# Antibody variants against a subtilisin inhibitor domain

Our target is a subtilisin inhibitor domain-containing protein from Thermomonosporaceae: MRGLRSATTLAMVAAALSVTAAPAALADSGRLTLGIRWHDTGVTETVTLSCDPVGGTHPDAADACADLAKADGDITRIPPANAVCVAVYEPVTAYASGTWNGRSVYFSKVCTNDACADVATGGNVFHF

Our starting binder is an antibody Fv, its heavy and light chains each numbered sequentially: VH: QVQLVQSGAEVKKPGSSVKVSCKASGYTFTKYFMHWVRQAPGQGLEWIGVIYIPRGRAAYNQKFKGRATITADKSTSTAYMELSSLRSEDTAVYYCAREYLSRTDYYGLFDVWGQGTLVTVSS VL: QIQLTQSPSSLSASVGDRVTITCSASSSVNYLYWYQQKPGKAPKAWIYKASNLVSGVPSRFSGSGSGTDYTLTISSLQPEDFATYYCQQAGNNSITFGGGTKVEIK

Modelled complex:
């Protein structure tokens, strides 16, 4: 006994692919969560960053976005600042996750301390 | 305009401490490292240390570690350097100087200096 | 720690002379900086990254060098150039200054 009842009314989906171009939307070209985690305490500080347009909770968002744009969202391509990095051992992990121009991006780096993480990544992206 | 204005001259006795202030104006205080440099009469420049202002992390020339304390107050855009257990060889002009943090082309350059604070340690 | 040795410690020269000051590092440095200081004044940034003049520095000044050996040259000394010149390096964990070179009028 099978249900011979497959009264499937085929709604014809003549898919005219009406791909309207997305409106010139204010979609950002990048959206990241950035964080510093202190190994000894487990304390974490995080900010959000959006780019093009610039936004988020990052206190230097415009400068951070400029560095990311030159690196196409790849933090490993940002040249380090060569300022004096304070050599006090208080290890941190600097990390980022999110999207850049539709691609997933991820970054993680263990550094001697928070000042060293900031210097090592060009002095803007982790300057929070 | 960009300025670093330091506190006035001090006369101190051996064994005491001094705290010199450096008030910044005309720029974003947290975008620069603040350094302290001293110069004894007729002598050269000697680096004391630096502060990473966003979190108050200081580093020191080993010669001064244990005697120097560098701090900053973000709400007043003011950096401080305290030197304890003063002796006559600590007589010097003490300078604050800023270093641009985020530009890779200009690392290590002290582009703006305070006017200097004479600290005299007399027995 | 990187130590910077400047030579000479002082020199006497006449207006119009060519003056060369050297700075030798105890090991290779990434970049070297120069400052000019006049008596009673704070140092002024003068040359950055070994060879680049800070804005407003006269073109008679030049810097050169790499690794451990650096020079500051004044092609034709002027009255306002009588000062003390300091080299400086900034490395990973330290900042050091040279001992200075005092340029005096003969």
């Amino acid at each position: 006994m099978r249900g011979l009842r497959s009264a499937t009314t085929l709604a014809m989906v003549a898919a005219a692919l009406s791909v309207t171009a997305a409106p010139a939307a204010l979609a950002d070209s990048g959206r990241l969560t950035l964080g510093i985690r202190w190994h000894d305490t487990g304390v974490t500080e995080t900010v959000t960053l959006s780019c093009d347009p610039v936004g988020g909770t990052h206190p230097d968002a415009a400068d951070a976005c400029a560095d990311l744009a030159k690196a196409d969202g790849d933090i490993t391509r940002i040249p380090p600042a060569n300022a004096v990095c304070v050599a006090v051992y208080e290890p941190v992990t600097a990390y980022a996750s999110g999207t850049w121009n539709g691609r997933s991006v991820y970054f993680s780096k263990v550094c001697t301390n928070d000042a060293c993480a900031d210097v090592a990544t060009g002095g803007n992206v982790f300057h929070f | 305009q960009v300025q670093l204005v330091q506190s006035g001259a001090e006369v101190k006795k051996p064994g005491s401490s001094v705290k010199v202030s450096c008030k910044a104006s005309g720029y974003t205080f947290t975008k620069y490292f603040m350094h302290w440099v001293r110069q004894a009469p007729g002598q050269g420049l000697e680096w004391i240390g630096v502060i990473y202002i966003p979190r108050g992390r200081a580093a020191y020339n080993q010669k001064f570690k244990g005697r120097a304390t560098i701090t900053a107050d973000k709400s007043t855009s003011t950096a401080y350097m305290e030197l304890s257990s003063l002796r006559s060889e600590d007589t010097a002009v003490y300078y604050c100087a800023r270093e641009y943090l985020s530009r890779t082309d200009y690392y290590g350059l002290f582009d703006v200096w305070g006017q200097g604070t004479l600290v005299t340690v007399s027995s | 720690q990187i130590q910077l040795t400047q030579s000479p410690s002082s020199l006497s020269a006449s207006v119009g002379d060519r003056v060369t000051i050297t700075c030798s590092a105890s090991s290779s440095v990434n970049y070297l900086y120069w400052y000019q200081q006049k008596p009673g004044k704070a140092p002024k940034a003068w040359i950055y990254k070994a060879s680049n003049l800070v804005s407003g520095v006269p073109s008679r000044f030049s810097g050169s060098g790499s690794g451990t050996d650096y020079t500051l040259t004044i092609s034709s000394l002027q009255p306002e150039d009588f000062a003390t010149y300091y080299c400086q390096q900034a490395g990973n964990n330290s900042i050091t200054f040279g001992g200075g070179t005092k340029v005096e009028i003969k």

Every structure and binding outcome here is predicted rather than measured.

## 1. Heavy Y107->G

With heavy Y107->G, in CDR-H3, predicted binding improves. The tyrosine rests against target N82, whereas glycine only grazes N82 and A83. Why would less contact help? Perhaps a bulky side chain hinders the loop, and glycine lets it settle. This candidate becomes our baseline, the design the next swap is made on and compared with.

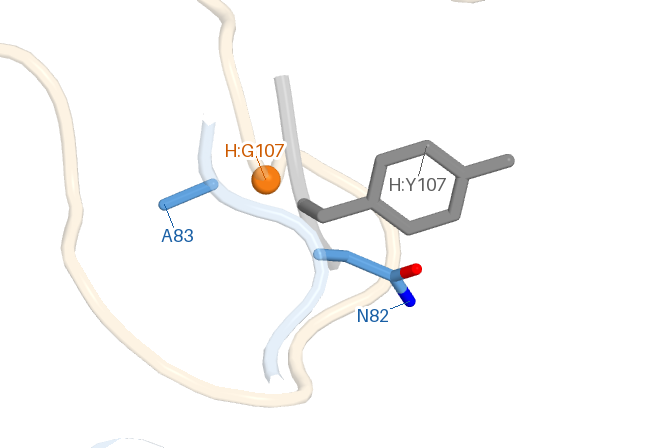
Heavy Y107->G, with the old side chain in gray, the new residue in orange, and target N82 and A83 in blue. Here and below, any dashes link polar atoms that lie close in one sampled model; only those that persist from model to model count as bonds in the text.

## 2. Heavy Y52->D

We examine heavy Y52->D, in CDR-H2, and the result is a large loss in predicted binding. The tyrosine lies against target D114, A115 and D118 and hydrogen-bonds to D118. With aspartate, the complex cannot be placed reliably. We have removed a ring and brought negative charge to an acidic helix, and either could hurt. We keep tyrosine.

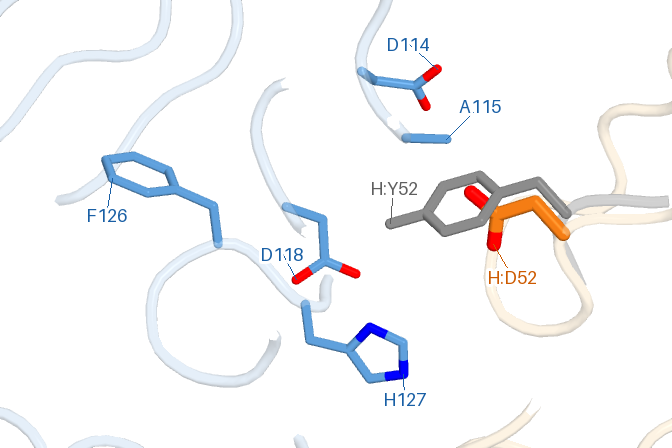
Heavy Y52->D with target D114, A115, D118, F126 and H127.

## 3. Heavy K31->R

Following heavy K31->R, in CDR-H1, the modelled complex shows essentially unchanged binding. Lysine forms salt bridges with target D60 and D63. Arginine keeps the D60 bridge, leans on H127, and hydrogen-bonds to N124, H127 and the backbone of G123. The positive charge survives, and the new contacts plausibly offset the lost bridge. The baseline retains lysine.

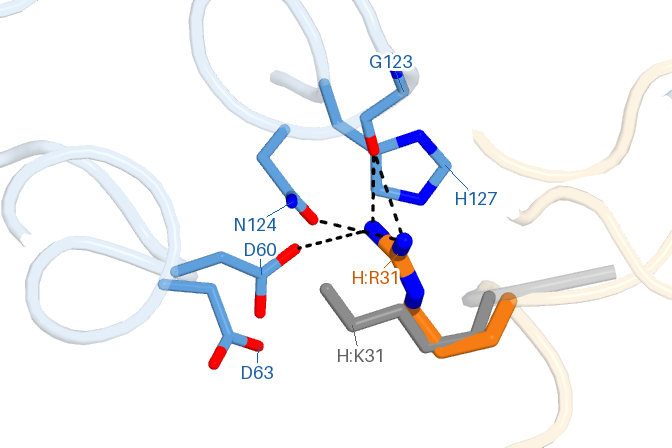
Heavy K31->R with target D60, D63, G123, N124 and H127.

## 4. Light N93->S

Light N93->S, in CDR-L3, is predicted to make the binder superior to the baseline. Both residues merely brush target V86 and A87, so the local contacts don't explain it. Elsewhere, heavy R103 gains a backbone hydrogen bond to target N82, which may reflect a small shift across the interface. We carry serine forward.

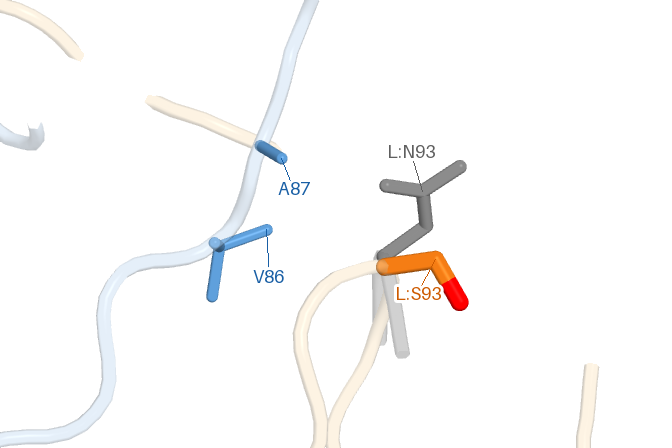
Light N93->S with target V86 and A87.

## 5. Heavy R57->Q

For heavy R57->Q, in CDR-H2, we'd expect far weaker binding than the baseline's. Arginine sits against target N113 and forms a salt bridge with D114. Neutral glutamine cannot make that bridge, but this candidate yields no trustworthy arrangement to inspect, so we can't pin the loss on charge. Arginine stays.

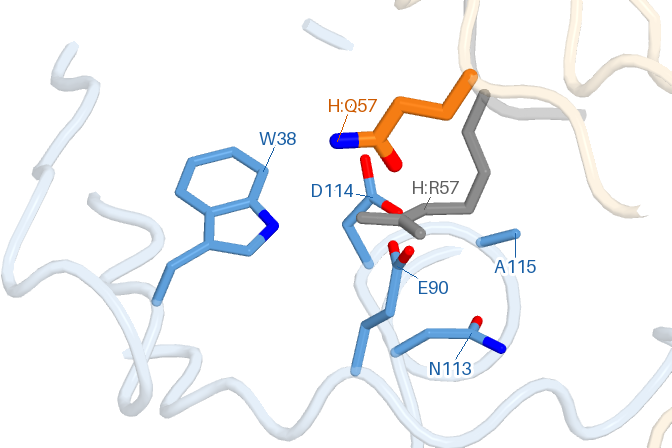
Heavy R57->Q with target W38, E90, N113, D114 and A115.

## 6. Heavy G108->I

Carrying heavy G108->I, in CDR-H3, the binder is severely impaired in predicted binding. Glycine skims target N82, A83 and V84, while isoleucine finds no lasting contact. Look also at the neighbours: heavy L101 loses its packing with target A83, and heavy R103 with P80 and A81. A branched side chain probably distorts the loop, and we keep glycine.

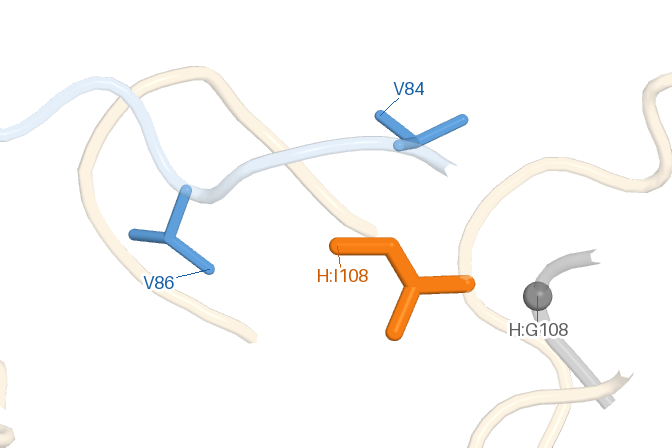
Heavy G108->I with target V84 and V86.

## 7. Heavy P54->L

With heavy P54->L, in CDR-H2, computed binding improves. Proline touches target H127, and leucine extends that contact to F128. Heavy L101 also gains contact with target D118, although heavy R55 gives up its salt bridge to target E45. A longer hydrophobic side chain against these aromatic rings seems worth the trade. Leucine joins the baseline.

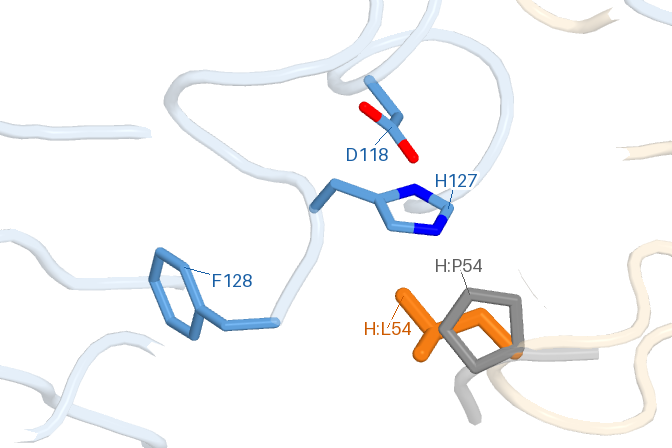
Heavy P54->L with target D118, H127 and F128.

## 8. Heavy R103->I

Turning to heavy R103->I, in CDR-H3, we find a large predicted loss of binding. Arginine lies along target P79, P80, A81 and G122, makes a backbone hydrogen bond to N82, and forms a salt bridge with D67, despite the like charge of K70 nearby. Isoleucine manages only a glancing contact with D67.

The damage spreads. Heavy T104 and light K49 lose hydrogen bonds to target N82, and heavy L101 leaves target D118. A new backbone bond between heavy G108 and target N82 apparently can't compensate. Arginine's reach likely helps seat the loop, and it stays.

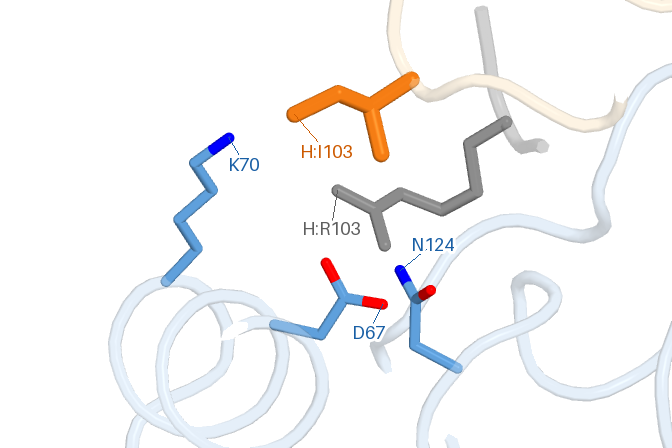
Heavy R103->I, with the old binder laid onto the new pose, beside target D67, K70 and N124.

## 9. Heavy T104->L

Following heavy T104->L, next door in CDR-H3, the modelled complex shows impaired binding. The backbone hydrogen bond to target N82 survives, but heavy L101 loses contact with target D118, and heavy R103 with target G122. So the cost looks indirect, as though the larger leucine nudges its neighbours away. We keep threonine.

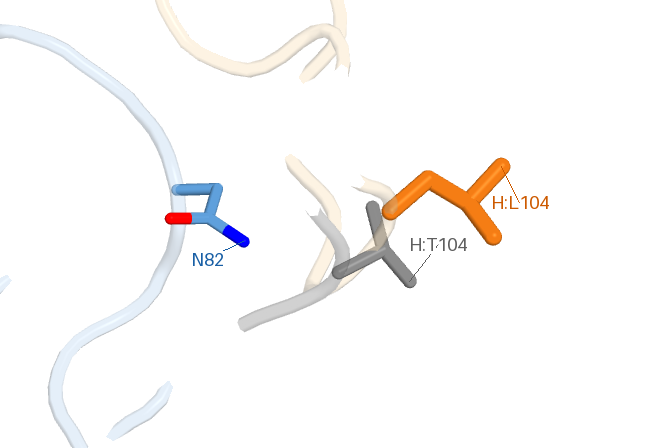
Heavy T104->L with target N82.

## 10. Heavy K31->I

Heavy K31->I, in CDR-H1, is expected to make the binder far inferior to the baseline. Lysine pairs with target D60 and D63 and hydrogen-bonds to N124, while isoleucine just grazes H127.

Elsewhere, heavy F33 picks up target C85 and light Y31 picks up target V84, but heavy A59 loses target V86, and heavy L101 loses target D118 and V119. Recall that arginine is tolerated here. Together, the swaps suggest that this acidic patch wants a positive partner. Lysine remains.

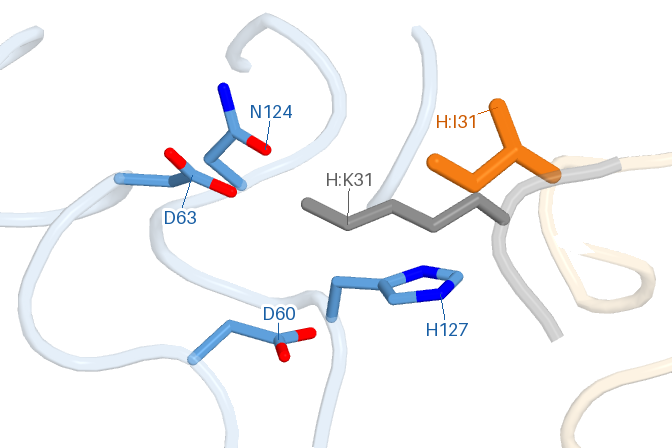
Heavy K31->I with target D60, D63, N124 and H127.

## 11. Heavy S102->G

For heavy S102->G, in CDR-H3, we'd expect stronger binding than the baseline's. Serine makes a backbone-to-backbone hydrogen bond with target N82, whereas glycine only brushes A81, N82, G122 and G123. Heavy L101 trades target D118 and V119 for H127, and heavy R103 loses its bridge to target D67. These contacts don't readily explain a gain, though glycine may relieve backbone strain. We adopt the swap.

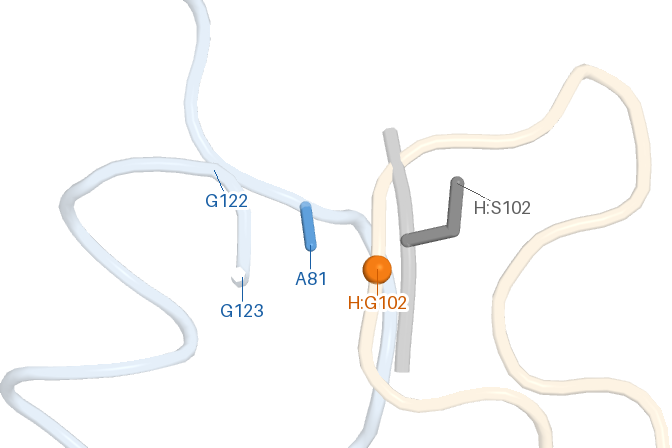
Heavy S102->G with target A81, G122 and G123.

## 12. Heavy G107->L

Carrying heavy G107->L, in CDR-H3, the binder falls behind the baseline in predicted binding. Glycine lightly touches target N82, and leucine holds no steady contact at all. Both tyrosine and leucine fare worse than glycine here, which suggests that the position needs smallness or flexibility. Glycine stays.

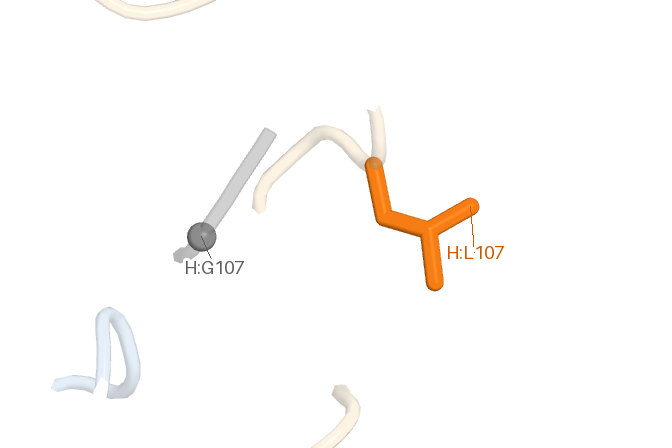
Heavy G107->L, with the old binder laid onto the new pose and no target residue near enough to draw.

## 13. Heavy R57->N

With heavy R57->N, in CDR-H2, predicted binding is about the same. In this baseline, arginine forms salt bridges with target E90 and D114 and rests against N113 and D114. Asparagine instead hydrogen-bonds to D114, while heavy G108 gains a backbone-to-backbone bond with target N82.

So the charge appears dispensable. Why, then, does glutamine fare so badly? Side-chain geometry may matter, but the swaps are made on different baselines, so we can't be sure. We stay with arginine.

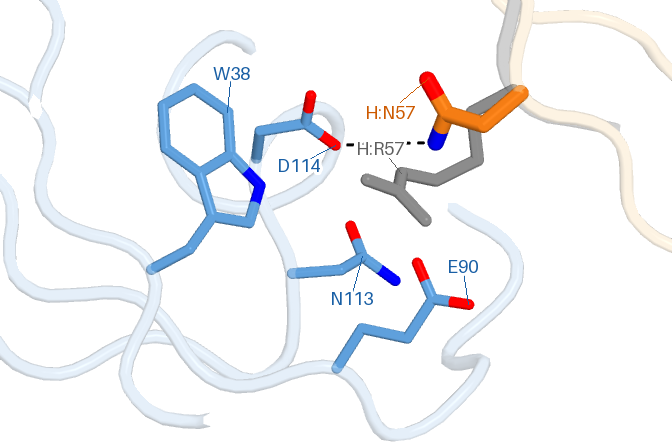
Heavy R57->N with target W38, E90, N113 and D114.

## 14. Heavy Y52->N

We examine heavy Y52->N, in CDR-H2, and the result is a steep loss in computed binding. Tyrosine covers target D114, A115 and D118, with its hydrogen bond to D118, while the asparagine candidate has no dependable bound structure. Because asparagine is neutral, repulsion alone can't explain both losses at this position. The missing tyrosine is the likelier common cause, and the baseline stands.

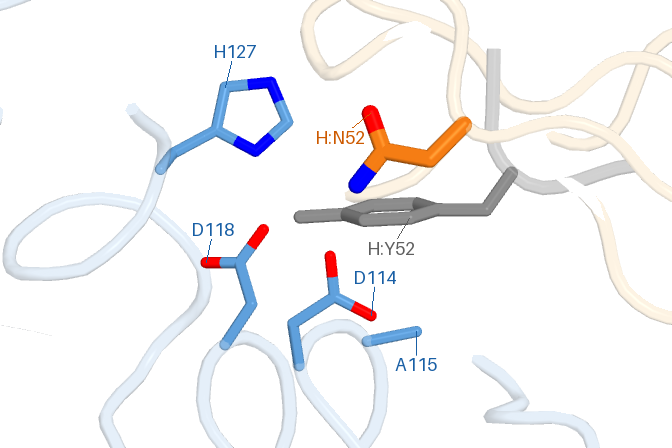
Heavy Y52->N with target D114, A115, D118 and H127.

## What this target wants

Our best candidate combines heavy P54->L, S102->G and Y107->G with light N93->S. It is predicted to bind far better than the start, with a confidently modelled interface.

Here is its sequence: VH: QVQLVQSGAEVKKPGSSVKVSCKASGYTFTKYFMHWVRQAPGQGLEWIGVIYILRGRAAYNQKFKGRATITADKSTSTAYMELSSLRSEDTAVYYCAREYLGRTDYGGLFDVWGQGTLVTVSS VL: QIQLTQSPSSLSASVGDRVTITCSASSSVNYLYWYQQKPGKAPKAWIYKASNLVSGVPSRFSGSGSGTDYTLTISSLQPEDFATYYCQQAGNSSITFGGGTKVEIK

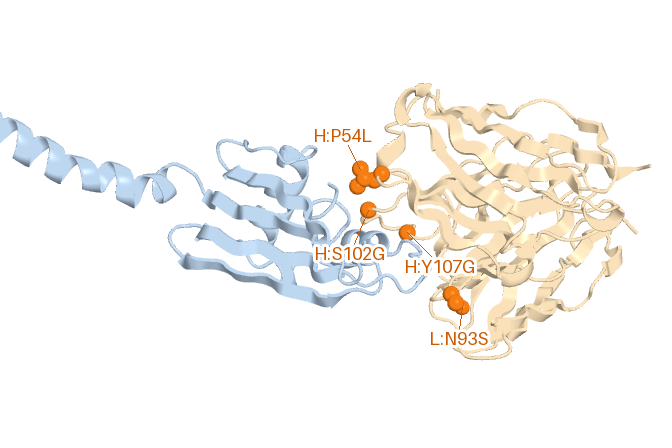
The whole final complex, with the target in pale blue, the binder in pale orange, and side chains that differ from the start as orange spheres.

So what do the predictions favor? Facing the target's acidic patches, they favor tyrosine at heavy 52 and a positive side chain at heavy 31. Heavy 57 accepts arginine or asparagine, both of which engage target D114. At heavy 54, they prefer leucine to proline against target H127 and F128.

In CDR-H3, they favor arginine at heavy 103 along target P79 and A81, threonine at heavy 104, and glycine at heavy 102, 107 and 108. Serine is preferred at light 93, for unclear reasons. Heavy F33, W47, V50 and A59, with light A90 and I95, cover the target's hydrophobic stretch of A83, V84 and V86, though no swap tests them.

The predictions warn against aspartate or asparagine at heavy 52, glutamine at heavy 57, isoleucine at heavy 31 or 103, and added bulk at heavy 104, 107 or 108. They favor long side chains where the target offers a partner, and small ones where the loop seems to need room.